Antibody substitutions against an RNA polymerase omega subunit

The target was DNA-directed RNA polymerase subunit omega from Aerococcus.

Target sequence: MIIYPSIDRLLEKVNSKYSLCSVSAKRAHDLQVNRNPMLNEYRSPKYVGQALEEITSNDLVIDPESLR

Starting antibody Fv, numbered sequentially along each chain: VH: QVQLVQSGGEVKKPGASVKVSCKASGYDATSSKISWVRQAPGQGLEWMGWIRGAGDNANYEQKFQGRVTMTTDTSTGTAYMELRSLTSDDTAVYYCARIQLIYHDGPLADTMSVWGQGTTVTVSS VL: DIQLTQSPDSLAVSLGERATINCKSSQSLYDEDEGGYNLAWYQQKPGQPPKLLIYWASVLLSGVPDRFSGSGSGTDFTLTISSLQAEDVAVYYCQQSTNDSVTFGGGTKVDIK

In silico complex, binder last:
Amino acid sequence: MIIYPSIDRLLEKVNSKYSLCSVSAKRAHDLQVNRNPMLNEYRSPKYVGQALEEITSNDLVIDPESLR
Amino acid sequence: QVQLVQSGGEVKKPGASVKVSCKASGYDATSSKISWVRQAPGQGLEWMGWIRGAGDNANYEQKFQGRVTMTTDTSTGTAYMELRSLTSDDTAVYYCARIQLIYHDGPLADTMSVWGQGTTVTVSS
Amino acid sequence: DIQLTQSPDSLAVSLGERATINCKSSQSLYDEDEGGYNLAWYQQKPGQPPKLLIYWASVLLSGVPDRFSGSGSGTDFTLTISSLQAEDVAVYYCQQSTNDSVTFGGGTKVDIK
Repeated sequence: MIIYPSIDRLLEKVNSKYSLCSVSAKRAHDLQVNRNPMLNEYRSPKYVGQALEEITSNDLVIDPESLR
Repeated sequence: QVQLVQSGGEVKKPGASVKVSCKASGYDATSSKISWVRQAPGQGLEWMGWIRGAGDNANYEQKFQGRVTMTTDTSTGTAYMELRSLTSDDTAVYYCARIQLIYHDGPLADTMSVWGQGTTVTVSS
Repeated sequence: DIQLTQSPDSLAVSLGERATINCKSSQSLYDEDEGGYNLAWYQQKPGQPPKLLIYWASVLLSGVPDRFSGSGSGTDFTLTISSLQAEDVAVYYCQQSTNDSVTFGGGTKVDIK
């Protein structure tokens, strides 16, 4: 369940649902293990939701051109 | 799209304080991590600390502990760095930089990806 | 605290030639959780703020020309410009980030011979 941000806003920042899953899962684990938030406060109580909020705020970015 | 705009240059006397501002166009600087870095004339980059959002969520480099205060003003979306008890050794260009996490097919990296234009502070008697 | 030592302090390279810049860390920069090295390279031209080129030791930031490359492991890292261009005249800095702490190298000035 994703309360915030919406899937439509997230797709403005990320080109595919696969990339959203990979990035959000990776960052959720990072938040849990390293306790290194990029935001002062989050609307979502779940780490995956918090990762998605960081993507929407442009604090977590995907660097697609560096892939090639 | 995103730019950090800093306050203008200042000339100060030893013992005074300086407060440099940093405001983002296109996002609210008070809700993200902002790093402060200075550079003395002809010298390298020196990290001073970072602040995340409003309040006391800041991490200062040990050298500046007790002399530096980093704050944010949520009403204007502006980050500030205040350096007290200035000496001539504090003459430098002071930069703010946004810290972003960058994902590239595996690791996450903290980077200073967006920088302000710099604020020249000159400390002279 | 982690110290970063860059070498050389300056170098002059003919246009189109290879430039090599070294950065040595006082301790390993290996991140066991991520499986890599949290080291970045920045370019700074006179009168301008630094610009990020490379992160995670070897990953080229989108938009940076592919003549730039980074390599290294453990404590020893290298920035290479494979064919120096006039616009590459700048000072280059390595930077490490460990949990809540940031260190820059002393810088390496690159000029055209």

All structures and outcomes here were predicted by a model rather than measured, and real binding may differ.

1. The first variant combined H:K33W, H:A54E, H:R98S and H:Y103E (H: and L: mark the heavy and light chains; target residues have no prefix). H:Lys33 had rested against Met38, and H:Ala54 had grazed Asn40. H:Arg98 had formed a salt bridge with Asp59 and hydrogen bonds to the Ser57 and Asn58 backbone, while H:Tyr103 had lain against Val23, Lys26 and Ile62. The variant ranked far worse than the starting design. The model could not place it reliably, and no single substitution could be blamed.

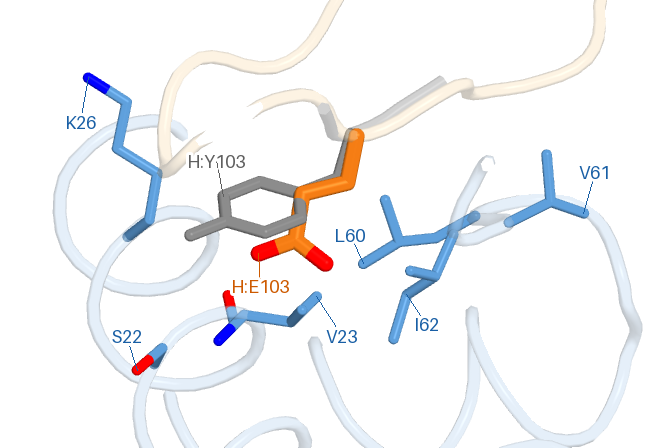
H:Y103E laid onto the earlier pose near Val23, Lys26 and Ile62, with the old side chain gray, the new one orange and target residues blue. Dashes in these pictures mark polar contacts in a single prediction; the text follows the consensus of the predictions, so the two can differ.

2. Next came H:K33F, H:H104T, L:E34Q and L:S62E. H:Lys33 had touched Met38, H:His104 had touched Ser66, L:Glu34 had formed a salt bridge with Lys26, and L:Ser62 had hydrogen-bonded to Asp63. Together, the substitutions were predicted to diminish binding greatly. No dependable complex emerged, so the lost charge pair was only one possible cause.

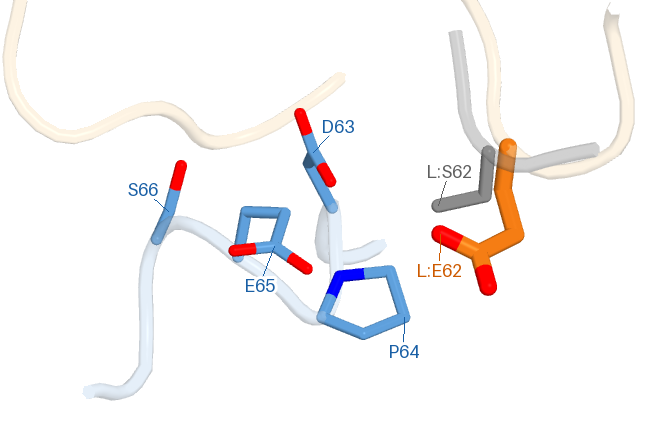
L:S62E beside Asp63, Pro64 and Glu65.

3. H:L101D changed a CDR-H3 leucine that sat among Arg27, Met38 and Leu60, its backbone hydrogen-bonded to those of Asp59 and Val61. This variant was expected to be a far weaker binder. Its placement was uncertain, but aspartate probably put a charge into a largely nonpolar contact, close to the acidic Asp30 and Asp59.

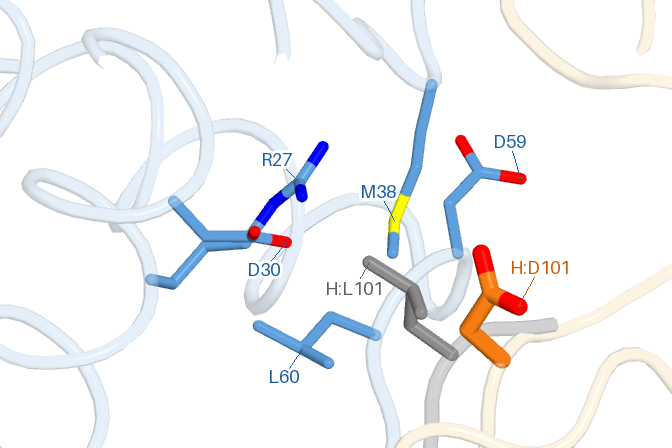
H:L101D among Arg27, Asp30, Met38, Asp59 and Leu60.

4. L:E32S replaced a CDR-L1 glutamate that had no consistent contact with the target. The ranking was essentially unchanged. Serine made no lasting contact either, suggesting that this charge mattered little.

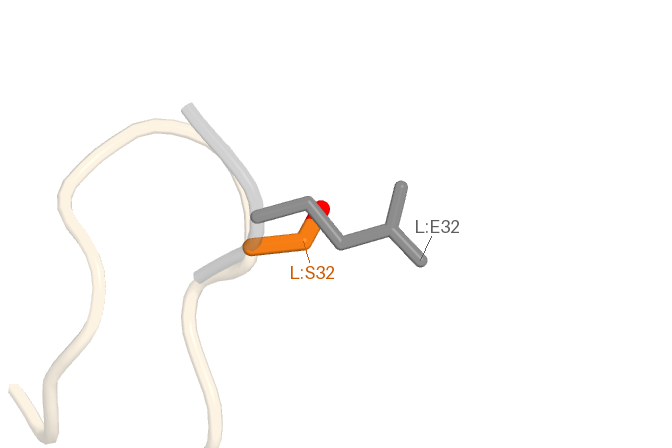
L:E32S, with no target residue close enough to draw.

5. L:S62D altered the CDR-L2 serine that hydrogen-bonded to Asp63. It came out about level in the prediction. Aspartate touched Pro64 but lay near the like charge of Glu65, while H:His104 gained contact with Asp63. Small gains and losses may have cancelled.

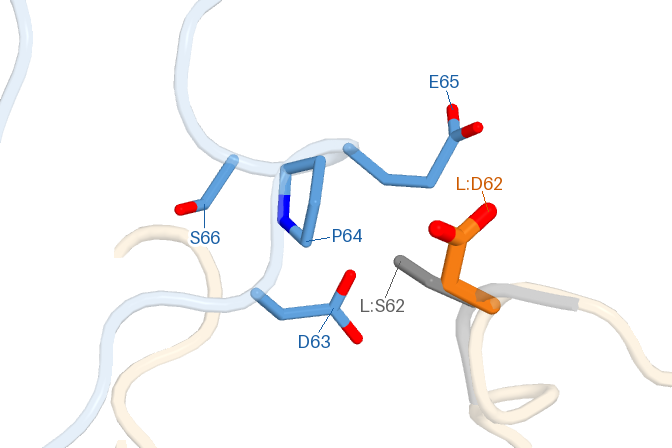
L:S62D near Asp63, Pro64 and Glu65.

6. H:N57I, H:R98I, H:D105S and L:L60F were made together. H:Asn57 had hydrogen-bonded to Asn40, and H:Arg98 had engaged Ser57, Asn58 and Asp59. H:Asp105 and L:Leu60 had only brushed Leu67 and Asp63, respectively. The variant ranked worse and could not be placed with confidence. Isoleucine cannot supply those polar side-chain interactions, a plausible cost, although no substitution was isolated.

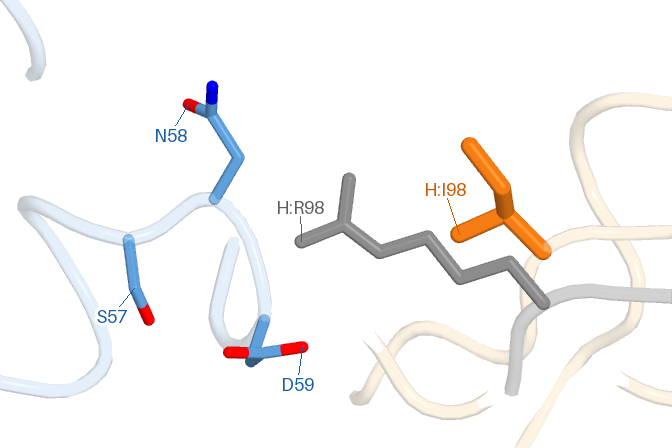
H:R98I beside Ser57, Asn58 and Asp59.

7. L:S62R put a positive charge in place of the serine bonded to Asp63. Predicted binding stayed about the same. Arginine leaned against Pro64, as aspartate had, so the position appeared to tolerate either charge.

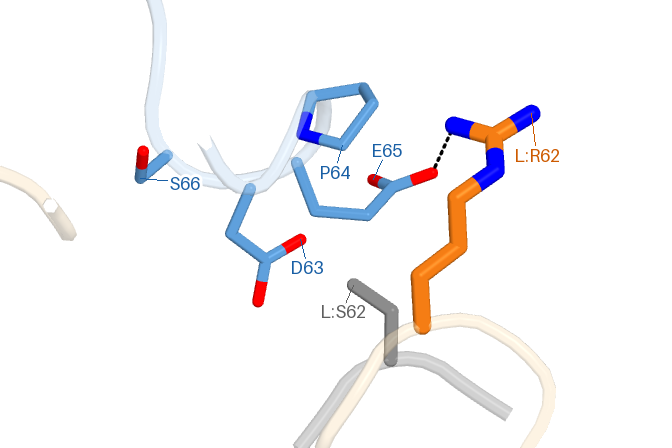
L:S62R near Asp63, Pro64 and Glu65.

8. L:L60V shortened a CDR-L2 leucine that only skimmed Asp63. The variant ranked alongside the starting design, still the best design so far. Valine made the same marginal contact, which probably explained the indifference.

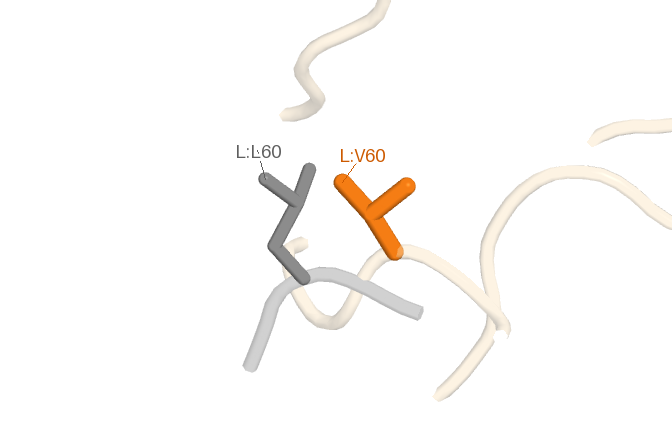
L:L60V, with no target residue within drawing distance.

9. H:Q100I replaced a CDR-H3 glutamine that hydrogen-bonded to the Asn58 backbone. The variant was expected to bind about equally well. Isoleucine settled against Asp59 and Val61, and this packing may have made up for the lost bond.

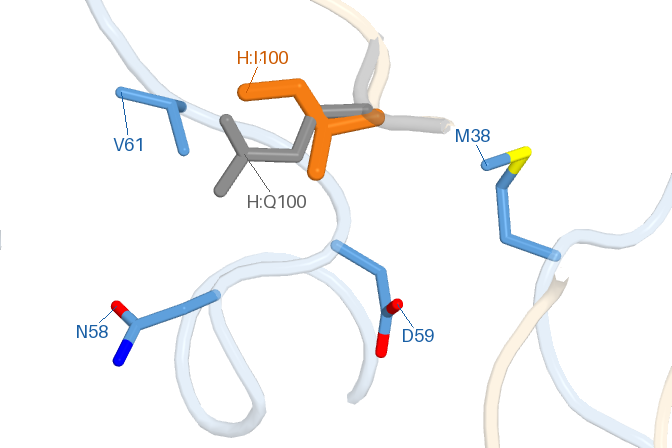
H:Q100I among Met38, Asn58, Asp59 and Val61.

10. H:P107A exchanged a CDR-H3 proline that lightly touched Lys26. It came out ahead in the prediction and became the best design so far. Alanine had no persistent target contact, but H:His104 gained a hydrogen bond to Asp63 as L:Ser62 lost its own. Removing proline's backbone constraint may have let the loop settle more favorably.

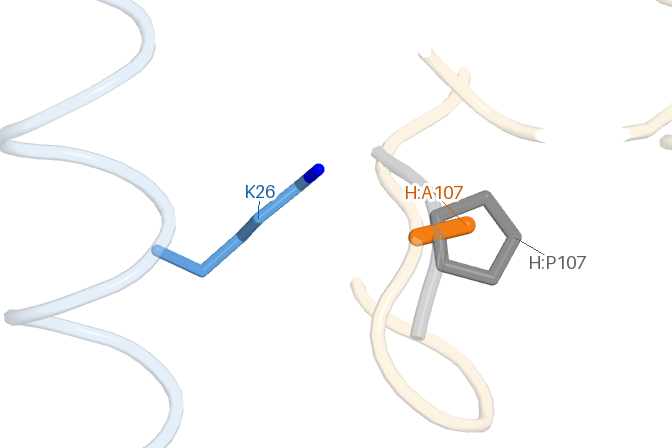
H:P107A beside Lys26.

11. H:Y103L replaced the CDR-H3 tyrosine that lay against Val23, Lys26 and Ile62 and paired its backbone with Val61 and Asp63. The prediction put this variant far behind. Leucine kept the backbone bonds, and the H:Gly106 backbone gained one to Lys26, but the new side chain reached only Val23. Apparently it could not cover the surface that the aromatic ring had.

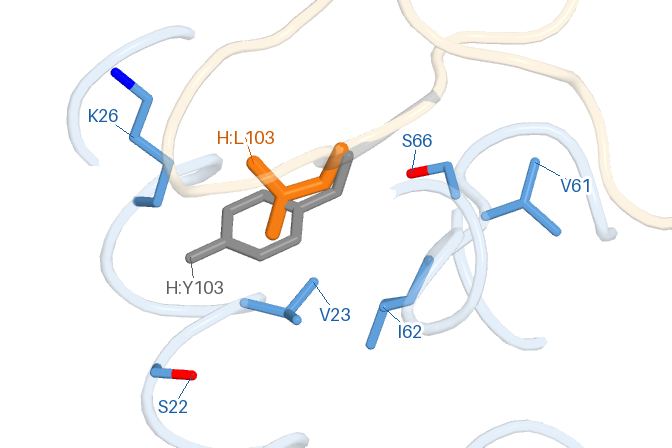
H:Y103L among Val23, Lys26 and Ile62.

12. This variant combined H:T30H, H:H104Y, H:S113V and L:E32S. Of the old residues, only H:His104 had consistently engaged the target, hydrogen-bonding to Asp63 and Ser66. The set was predicted to boost binding, and all four substitutions were carried forward with H:P107A. H:Tyr104 rested on Asp63 without those bonds, H:Tyr103 gained contact with Ser66, and the other new residues made no regular contact. Broader aromatic packing may have helped, but the credit could not be assigned; L:E32S alone had earlier been neutral.

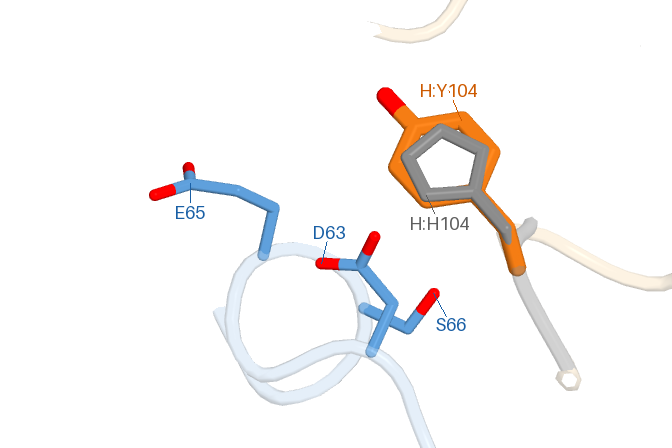
H:H104Y near Asp63, Glu65 and Ser66.

13. H:Y103N put a small polar residue in place of the tyrosine, which now touched Val23, Lys26, Ile62 and Ser66. A far weaker binder was expected. The backbone bonds survived and H:Tyr104 picked up Ser66, but asparagine packed only against Val23. As with leucine, the loss of the ring's broad contact was the likely cause.

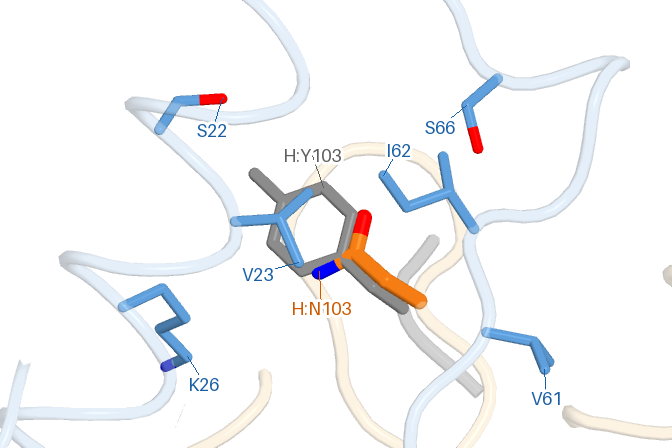
H:Y103N among Val23, Lys26, Ile62 and Ser66.

14. H:G106N added a side chain to a CDR-H3 glycine that grazed Lys26. The ranking hardly moved, and the substitution was not kept. The asparagine backbone hydrogen-bonded to Lys26 while H:Asn57 lost its bond to Asn40, possibly an even trade.

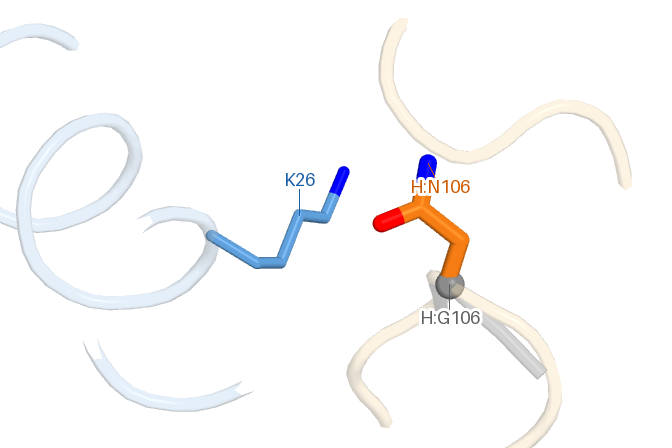
H:G106N beside Lys26.

15. H:S31F, H:L101Y, H:I102L and H:Y103I came as a group. H:Ser31 had brushed Met38, Leu39 and Asp59, and H:Leu101 had nestled among Arg27, Met38 and Leu60. H:Ile102 had touched Val61, while H:Tyr103 had covered Val23, Lys26, Ile62 and Ser66. The variant ranked far worse. There was no trustworthy structure to interpret, though earlier single substitutions made H:101 and H:103 the leading suspects.

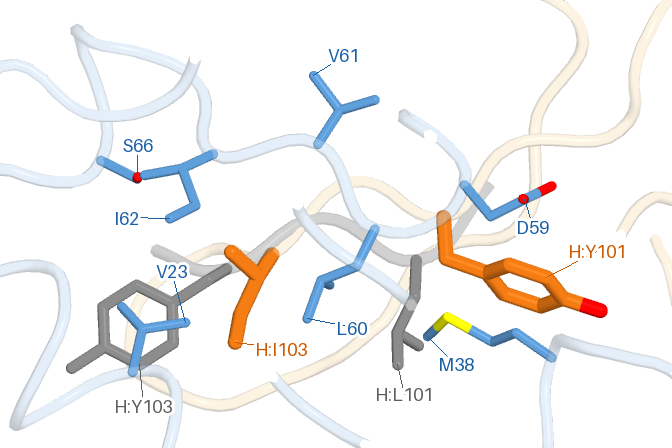
H:Y103I and H:L101Y near Val23, Met38, Leu60 and Ile62.

16. H:Q100S shortened the glutamine bonded to the Asn58 backbone. This was predicted to diminish binding. Serine scarcely reached Met38, Asn58 and Asp59, and H:Ile102 lost contact with Val61, although H:Arg52 gained a hydrogen bond to the Leu39 backbone. Since isoleucine had been tolerated, size seemed to matter more here than polarity.

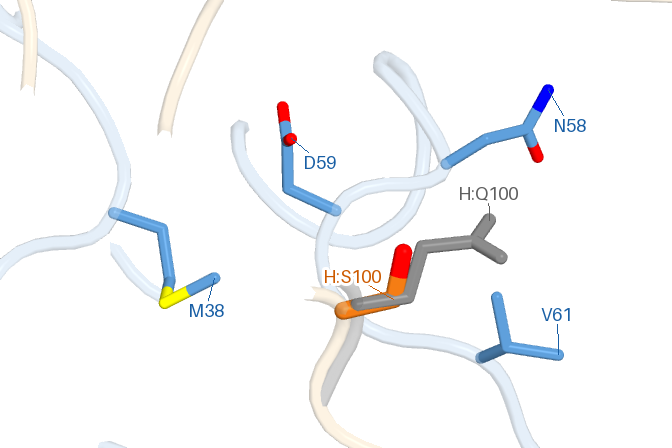
H:Q100S among Met38, Asn58, Asp59 and Val61.

17. H:T111Q changed a CDR-H3 threonine with no stable target contact. The variant ranked better and became the best design so far. Glutamine likewise made no stable contact. H:Gln100 took over from H:Ile102 against Val61, H:Arg52 lost contact with Leu39, and H:Asn57 lost its bond to Asn40. These shifts did not clearly explain the gain, which may have come through loop shape.

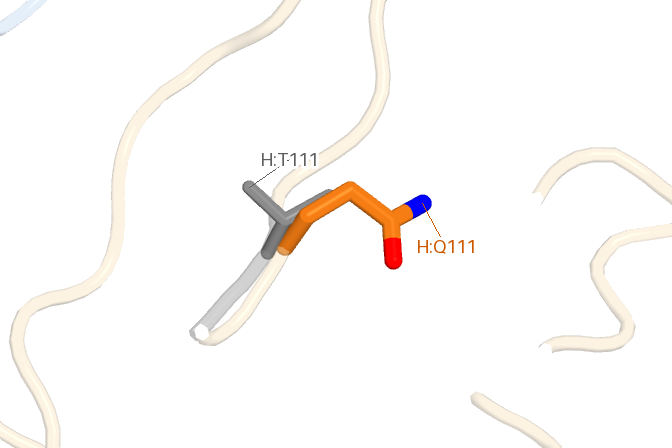
H:T111Q, with no target residue near enough to show.

18. H:G106N was tried on this new background, where the glycine backbone already hydrogen-bonded to Lys26. It came out about even in the prediction, and glycine stayed. Asparagine made the same backbone bond, so its side chain apparently added little.

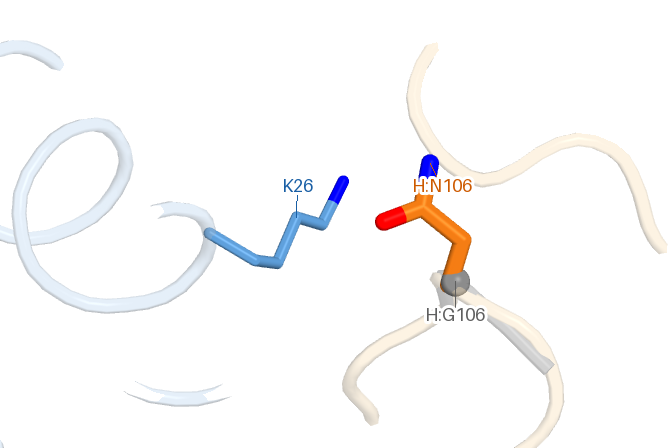
H:G106N next to Lys26.

The best design overall was variant 17, carrying H:T30H, H:H104Y, H:P107A, H:T111Q, H:S113V and L:E32S. It ranked far better than the start, and its interface was predicted with confidence. In that model H:Tyr104 touched Asp63 and Glu65, while H:His30, which had no regular contact when introduced, touched Ser57 and hydrogen-bonded to Asp59.

Final sequence: VH: QVQLVQSGGEVKKPGASVKVSCKASGYDAHSSKISWVRQAPGQGLEWMGWIRGAGDNANYEQKFQGRVTMTTDTSTGTAYMELRSLTSDDTAVYYCARIQLIYYDGALADQMVVWGQGTTVTVSS VL: DIQLTQSPDSLAVSLGERATINCKSSQSLYDSDEGGYNLAWYQQKPGQPPKLLIYWASVLLSGVPDRFSGSGSGTDFTLTISSLQAEDVAVYYCQQSTNDSVTFGGGTKVDIK

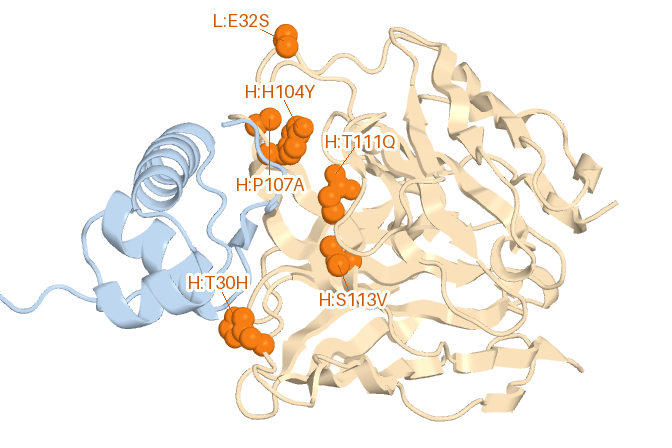
The whole final complex, with the target pale blue, the binder pale orange and side chains that differ from the start as orange spheres.

Against this target, the predictions favored a CDR-H3 that paired its backbone with Asp59, Val61 and Asp63 and presented two anchoring side chains. These were a nonpolar leucine at H:101, against Arg27 and Leu60, and an aromatic tyrosine at H:103, across Val23, Lys26 and Ile62. Beside them, H:100 suited a residue with the reach of glutamine or isoleucine. Alanine was preferred to proline at H:107 and glutamine to threonine at H:111, probably for indirect reasons, while tyrosine at H:104 was favored only as part of a group.

The best design also kept H:Lys33 and H:Arg52 against Met38, H:Leu108 against the helix bearing Lys26, and salt bridges from H:Arg98 to Asp59 and from L:Glu34 to Lys26, though none was tested alone. Single substitutions at L:32, L:60, L:62 and H:106 offered little. The predictions argued against an acid at H:101, a smaller nonaromatic residue at H:103, a side chain as short as serine at H:100 and, less certainly, removing either salt bridge.